Scientist: The target is a HAD family hydrolase from Bacilli: MTEIKNIIFDWDNTLFPFKEKYWELAHRQLFSEQLGPFTDQELNRFMEKYHEFDELLWPQVHQRKMTIEELREERLSLTIEYFDLKVDENYLTGFFKKFLNRLFELIEPDEQLIQNLKNLSKTTNLPY

The starting nanobody, numbered sequentially along its chain, is: QVQLQESGGGLVQAGGSLRLSCAVSGIIFSDAKLYWYRQAPGKQRELVAIILKDGVTVYADSAKGRFTISRDNTKNTVYLQMDNLKPEDTAVYYCNANENFPHYWGQGTQVTVSS

All structures and binding outcomes here come from computed models of the complex, not from measurements.

The first mutant is V58A, in the binder's CDR2, where valine rests against the target's Leu56, Leu57 and Gln60. What does alanine do?

Colleague: Predicted binding is far weaker, and the complex cannot be modelled with confidence. Alanine probably leaves too little side chain to cover this largely hydrophobic patch. The starting sequence remains the working design.

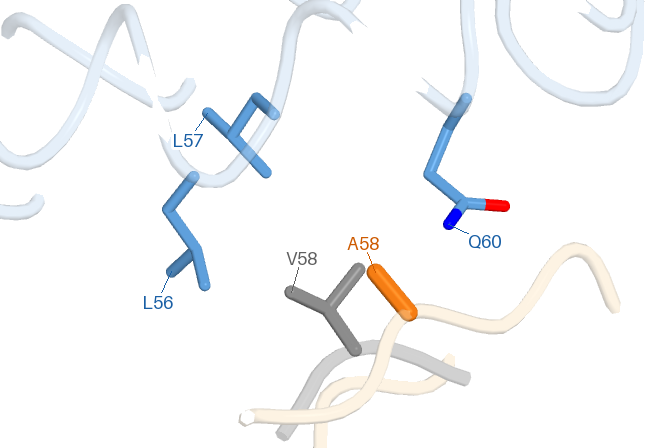
V58A is shown with the old side chain in gray, the new one in orange, and target Leu56, Leu57 and Gln60 in blue. Here and below, any dashes link polar atoms that lie close in one sampled model; only those that persist from model to model count as bonds in the text.

Scientist: What about Y35F? The binder's Tyr35, in CDR1, hydrogen-bonds to target Glu74 and lies against both it and Leu78.

Colleague: Predicted affinity decreases sharply, with no reliable placement of the nanobody. Phenylalanine lacks only the hydroxyl, which suggests that a ring here needs its polar tip to sit well beside the glutamate. Tyrosine stays.

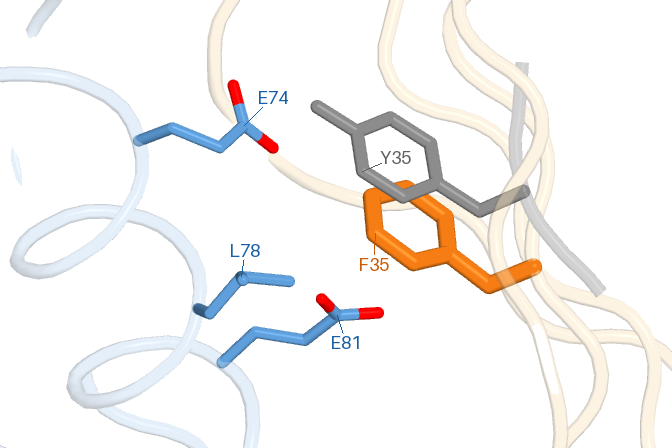
Y35F is shown with target Glu74, Leu78 and Glu81.

Scientist: N96D changes a CDR3 asparagine that only grazes target Glu81. How does that fare?

Colleague: Predicted binding is about the same. The aspartate puts a negative charge near that glutamate, but the contact may be too peripheral to matter much. The swap is not kept.

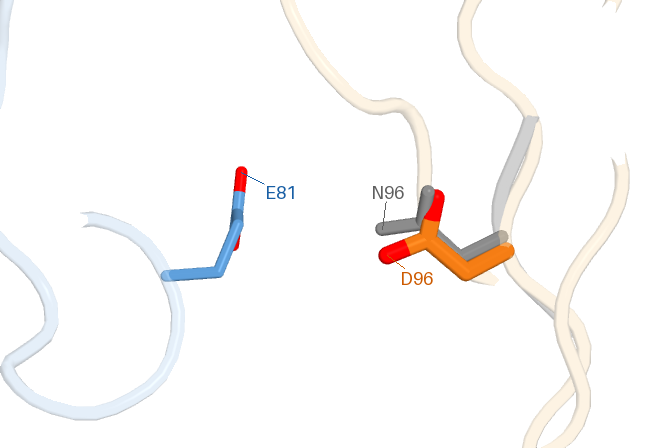
N96D is shown beside target Glu81.

Scientist: Next is L52W/T57G/N98L/F101S. In the binder, Leu52 meets target Met66, Thr57 and Asn98 brush target Gln60 and Ser77 respectively, and Phe101 lies against target Glu89 and Leu92.

Colleague: This mutant is expected to be a much weaker binder and is set aside. It has no dependable bound arrangement. Losing the ring at 101 or adding bulk at 52 could be responsible, but the swaps cannot be separated.

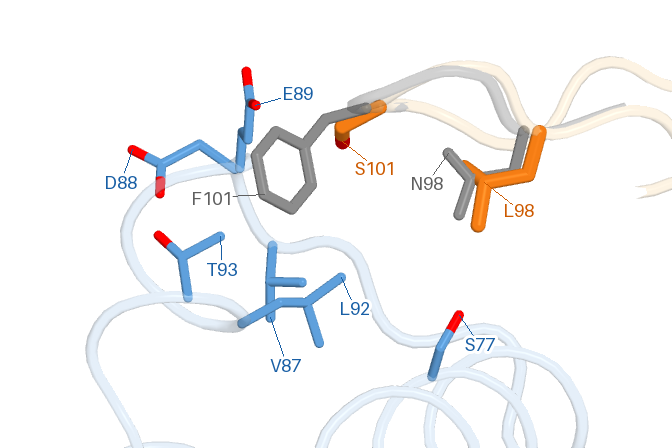
F101S and N98L are shown with target Ser77, Val87, Glu89 and Leu92.

Scientist: And L52S/N96F/N98D/F101M? That again replaces the binder's Leu52 by target Met66, Asn98 by target Ser77 and Phe101 by target Glu89 and Leu92, along with Asn96 at the edge of target Glu81.

Colleague: Predicted binding is far weaker, and the model is too uncertain to show new contacts. Both this mutant and the previous one give up Leu52 and Phe101, so lost hydrophobic packing is plausible, though unproven. The working design is unchanged.

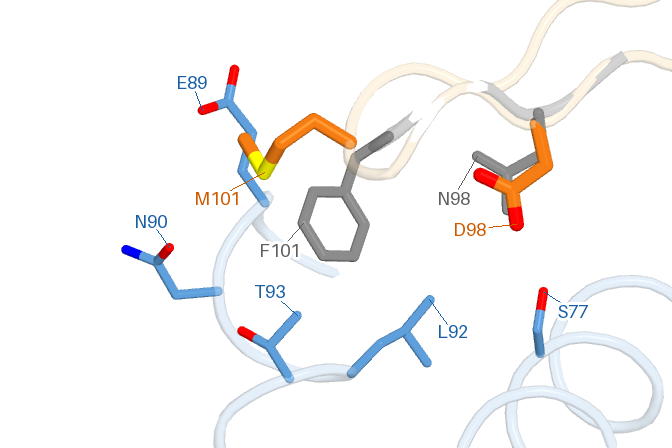
F101M and N98D, laid onto the earlier design's pose, are shown with target Ser77, Glu89 and Leu92.

Scientist: Y35D returns to the tyrosine that hydrogen-bonds to target Glu74 and touches Leu78. What happens with aspartate?

Colleague: Predicted affinity is essentially unchanged. Binder Asp35 sits near the like charge of target Glu81, while binder Lys33 gains a salt bridge to that glutamate and packing against target Glu74. Binder Gln44 loses some contact with target Tyr82, and binder Arg45 exchanges a hydrogen bond to target Glu81 for one to Tyr82. This rearrangement may compensate for the lost tyrosine, so its hydrogen bond is not indispensable. The working design still keeps Tyr35.

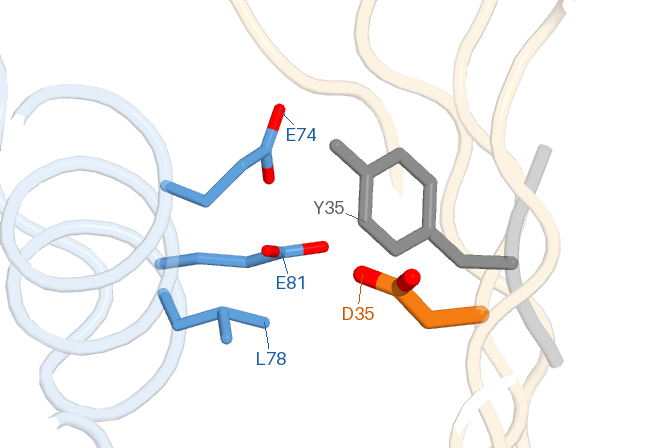
Y35D is shown with target Glu74, Leu78 and Glu81.

Scientist: Now Y35F/Y59N/N98M/F101D. The binder's Tyr35 engages target Glu74 and Leu78, and its Phe101 meets target Glu89 and Leu92. Its Tyr59 and Asn98 just reach target Leu56 and Ser77, respectively.

Colleague: Predicted affinity decreases greatly, and no trustworthy complex emerges. Y35F alone has a similar effect and could account for it, so this says little about the other swaps. None is carried forward.

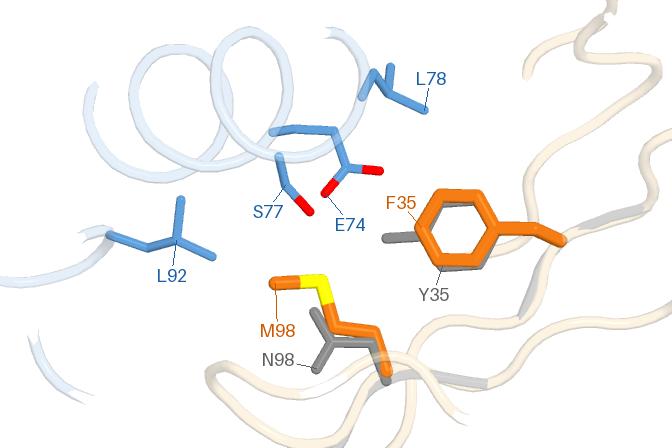
Y35F and N98M, laid onto the earlier design's pose, are shown with target Glu74, Ser77, Leu78 and Leu92.

Scientist: What does I50L do? That CDR2 isoleucine sits against target Leu78.

Colleague: Predicted binding is stronger, and this becomes the working design. Leucine touches the same target residue, and binder Asp54 now lies near target Glu70, a pairing of like charges. The contacts don't explain the gain, although leucine's different branching may fit more comfortably.

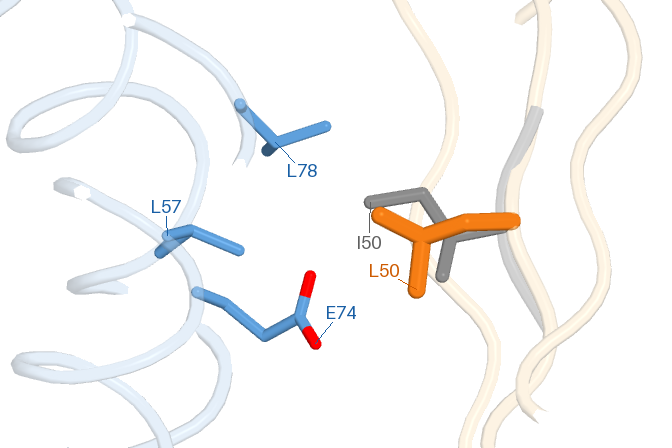
I50L is shown with target Leu57, Glu74 and Leu78.

Scientist: Then L50N replaces that new leucine beside target Leu78.

Colleague: The mutant is expected to bind far more weakly, and its position on the target is uncertain. Asparagine is close to leucine in size but polar, so with isoleucine and leucine both accepted, the position seems to need hydrophobic character. Leu50 stays.

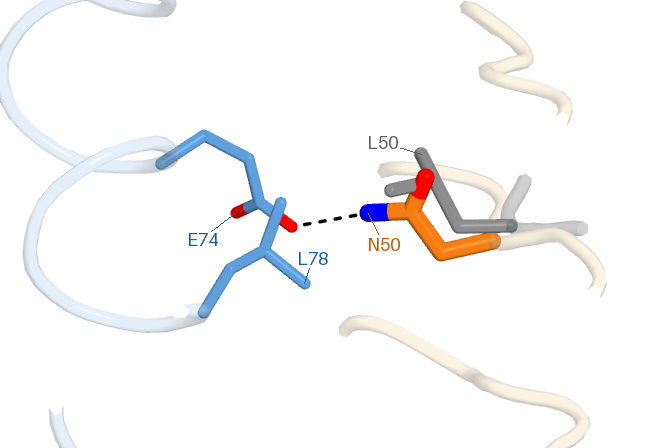
L50N is shown with target Glu74 and Leu78.

Scientist: How about F101W? In the working design, this CDR3 phenylalanine contacts target Ile80, Val87 and Leu92.

Colleague: Predicted affinity increases. Tryptophan lies against target Val87, Glu89 and Leu92, and its larger ring probably covers this partly hydrophobic surface more fully. The working design now carries I50L/F101W.

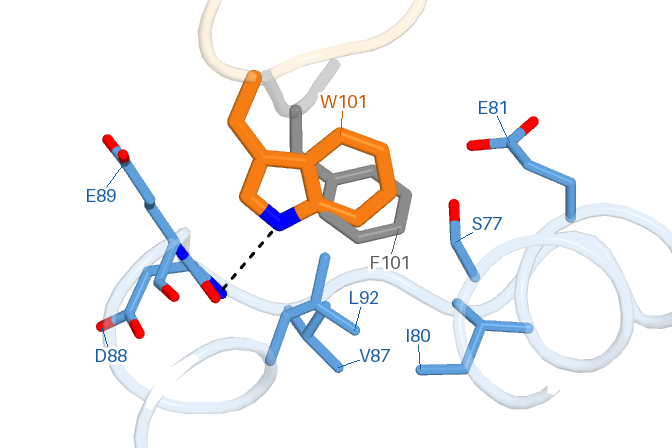
F101W is shown with target Ile80, Val87, Glu89 and Leu92.

Scientist: Consider T57I/Y59R/N100Y/H103Y. The binder's Thr57 and Tyr59 skim target Gln60 and Leu56, and its Asn100 has no consistent partner. Its His103 hydrogen-bonds to target Ser77 and leans on Glu81.

Colleague: Predicted binding is much weaker, so the working design stands. No bound arrangement is convincing enough to reveal why. The larger side chains might crowd the interface or reshape the loops, but no single swap can be blamed.

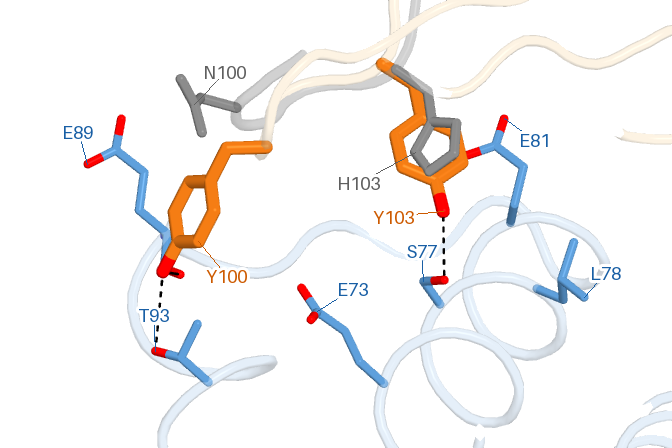
H103Y and N100Y are shown with target Glu73, Ser77, Glu81 and Glu89.

Scientist: What follows from W101G, at the tryptophan lying against target Val87, Glu89 and Leu92?

Colleague: Predicted affinity decreases steeply, and the nanobody cannot be placed reliably. Glycine removes the side chain and may loosen the loop. With tryptophan ahead of phenylalanine and glycine far behind, a large aromatic surface appears valuable here. Trp101 is retained.

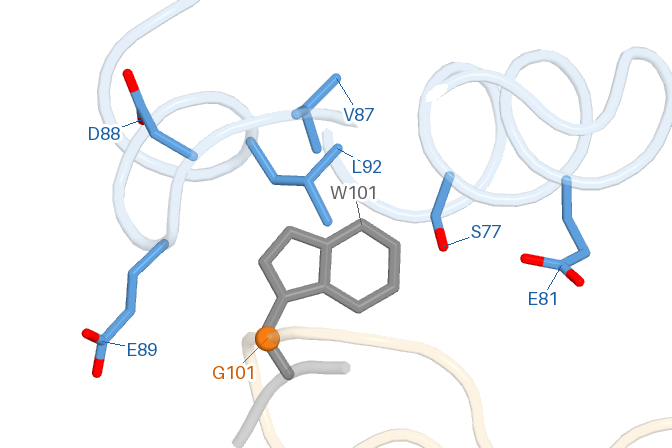
W101G is shown with target Val87, Glu89 and Leu92.

Scientist: And H103Q? That CDR3 histidine makes the hydrogen bond to target Ser77 and rests on Glu81.

Colleague: Predicted binding hardly changes. Glutamine loses the hydrogen bond and only brushes target Glu81, but that glutamate gains packing from binder Tyr37 and a salt bridge from binder Arg45. Binder Tyr35 also settles against target Glu74, while binder Leu50 and Trp101 lose touch with target Leu78 and Val87, respectively. The gains and losses seem to cancel, and the working design keeps histidine.

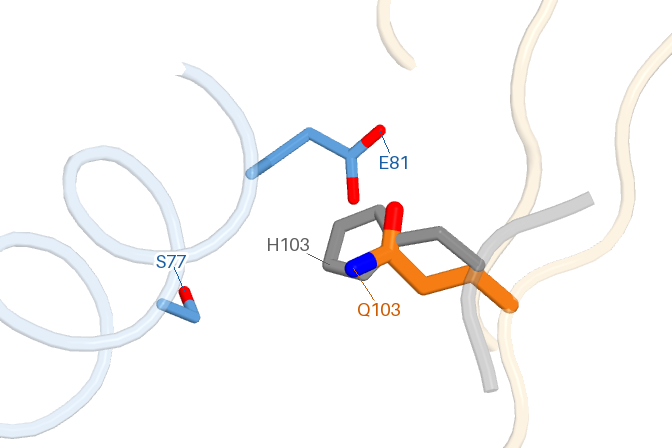
H103Q is shown with target Ser77 and Glu81.

Scientist: Y35K puts lysine where tyrosine hydrogen-bonds to target Glu74 and contacts Leu78. What is the result?

Colleague: It is expected to be a far weaker binder and is not kept. Yet lysine forms a salt bridge with target Glu74 and still reaches Leu78, and binder Trp105 gains packing against target Glu81. These contacts don't explain the loss. Since aspartate is tolerated here while phenylalanine and lysine are not, neither ring shape nor opposite charge gives a simple rule.

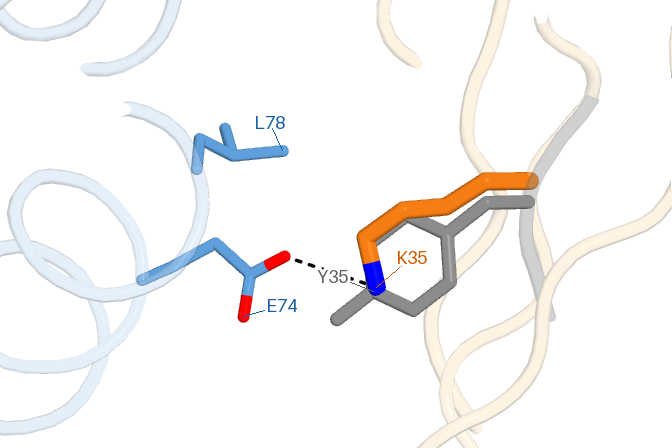
Y35K is shown with target Glu74 and Leu78.

Scientist: Next comes D54R/N98T/N100D/H103Q. The binder's Asp54, in CDR2, is near target Glu70, its Asn98 and Asn100 make no lasting contact, and its His103 engages target Ser77 and Glu81.

Colleague: Predicted binding is stronger, and all four swaps enter the working design. Binder Arg54 forms a salt bridge with target Glu70 and a hydrogen bond to the backbone of target Lys65. Binder Thr98 and Asp100 have no steady partners, and Gln103 just grazes target Glu81. As with H103Q alone, binder Tyr35, Tyr37 and Arg45 gain contacts while Leu50 loses its own. Because H103Q alone is neutral, turning repulsion into attraction at 54 is the likeliest explanation, but no mutant isolates it.

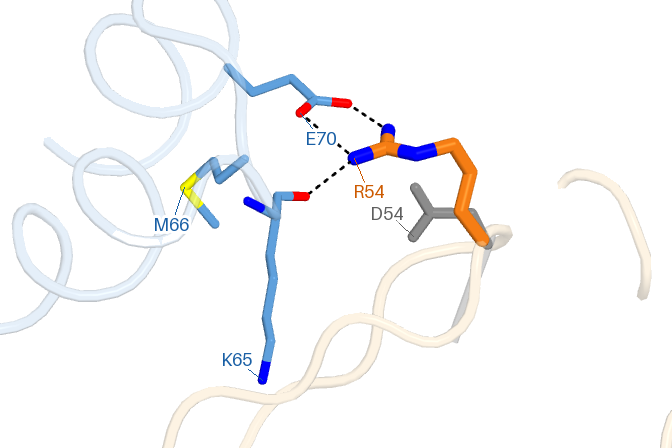
D54R is shown with target Lys65, Met66 and Glu70.

Scientist: What about T57P, at the CDR2 threonine that lightly touches target Gln60?

Colleague: Predicted affinity decreases by a large margin, so threonine stays. Proline makes the same faint contact, binder Lys33 and Leu52 gain packing against target Glu74, and binder Leu50 regains target Leu78. None of that explains the loss. Proline may strain the backbone between the binder's Val56 and Val58.

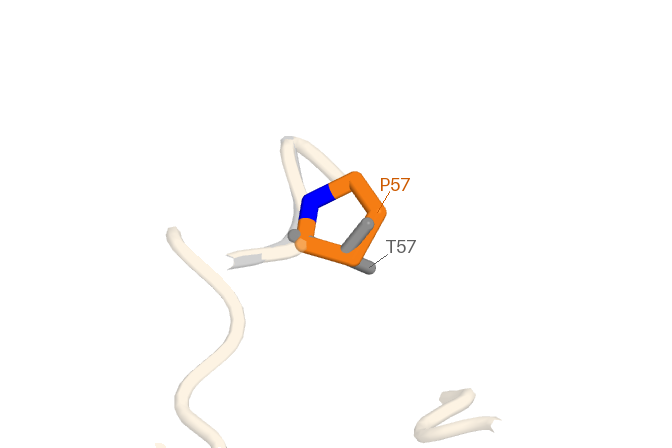
T57P is shown with no target residue close enough to be drawn.

Scientist: Which design comes out best overall?

Colleague: The one carrying I50L/D54R/N98T/N100D/F101W/H103Q. Its predicted binding is far stronger than the starting design's, with moderate confidence in the modelled interface. Its sequence is: QVQLQESGGGLVQAGGSLRLSCAVSGIIFSDAKLYWYRQAPGKQRELVALILKRGVTVYADSAKGRFTISRDNTKNTVYLQMDNLKPEDTAVYYCNATEDWPQYWGQGTQVTVSS

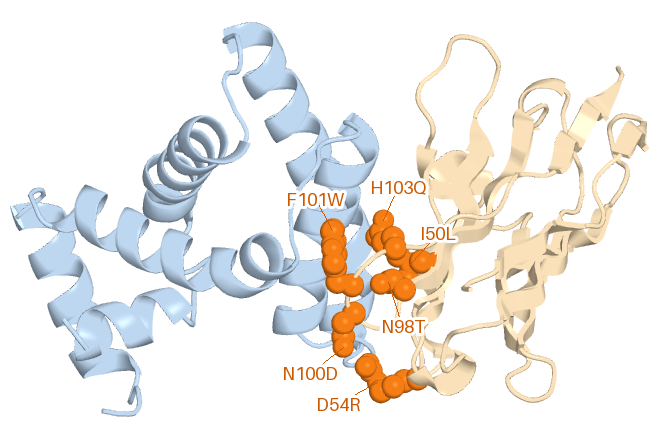
The whole final complex is shown with the target in pale blue, the binder in pale orange, and side chains that differ from the start as orange spheres.

Scientist: So what does this target want from a binder?

Colleague: The predictions favor hydrophobic cover for its nonpolar patches, with charged or polar partners for its glutamates. Binder Val58 covers target Leu56 and Leu57, and binder Leu47 covers target Phe53 and Leu78. Leucine is favored at 50 and tryptophan at 101, although in the final model Leu50 no longer contacts target Leu78 and Trp101 rests only on target Glu89.

The binder's Lys33, Arg45 and Arg54 pair with target Glu74, Glu81 and Glu70, respectively, and its Tyr35 offers both a hydrogen bond and packing. Its framework contributes too, with Tyr37 and Trp105 against target Glu81 and Gln44 against target Tyr82, though no swap tests those positions.

The predictions argue against alanine at binder position 58, asparagine at 50, glycine at 101, proline at 57, and phenylalanine or lysine at 35. An added salt bridge is not sufficient in itself: it accompanies stronger predicted binding at 54 and much weaker predicted binding at 35.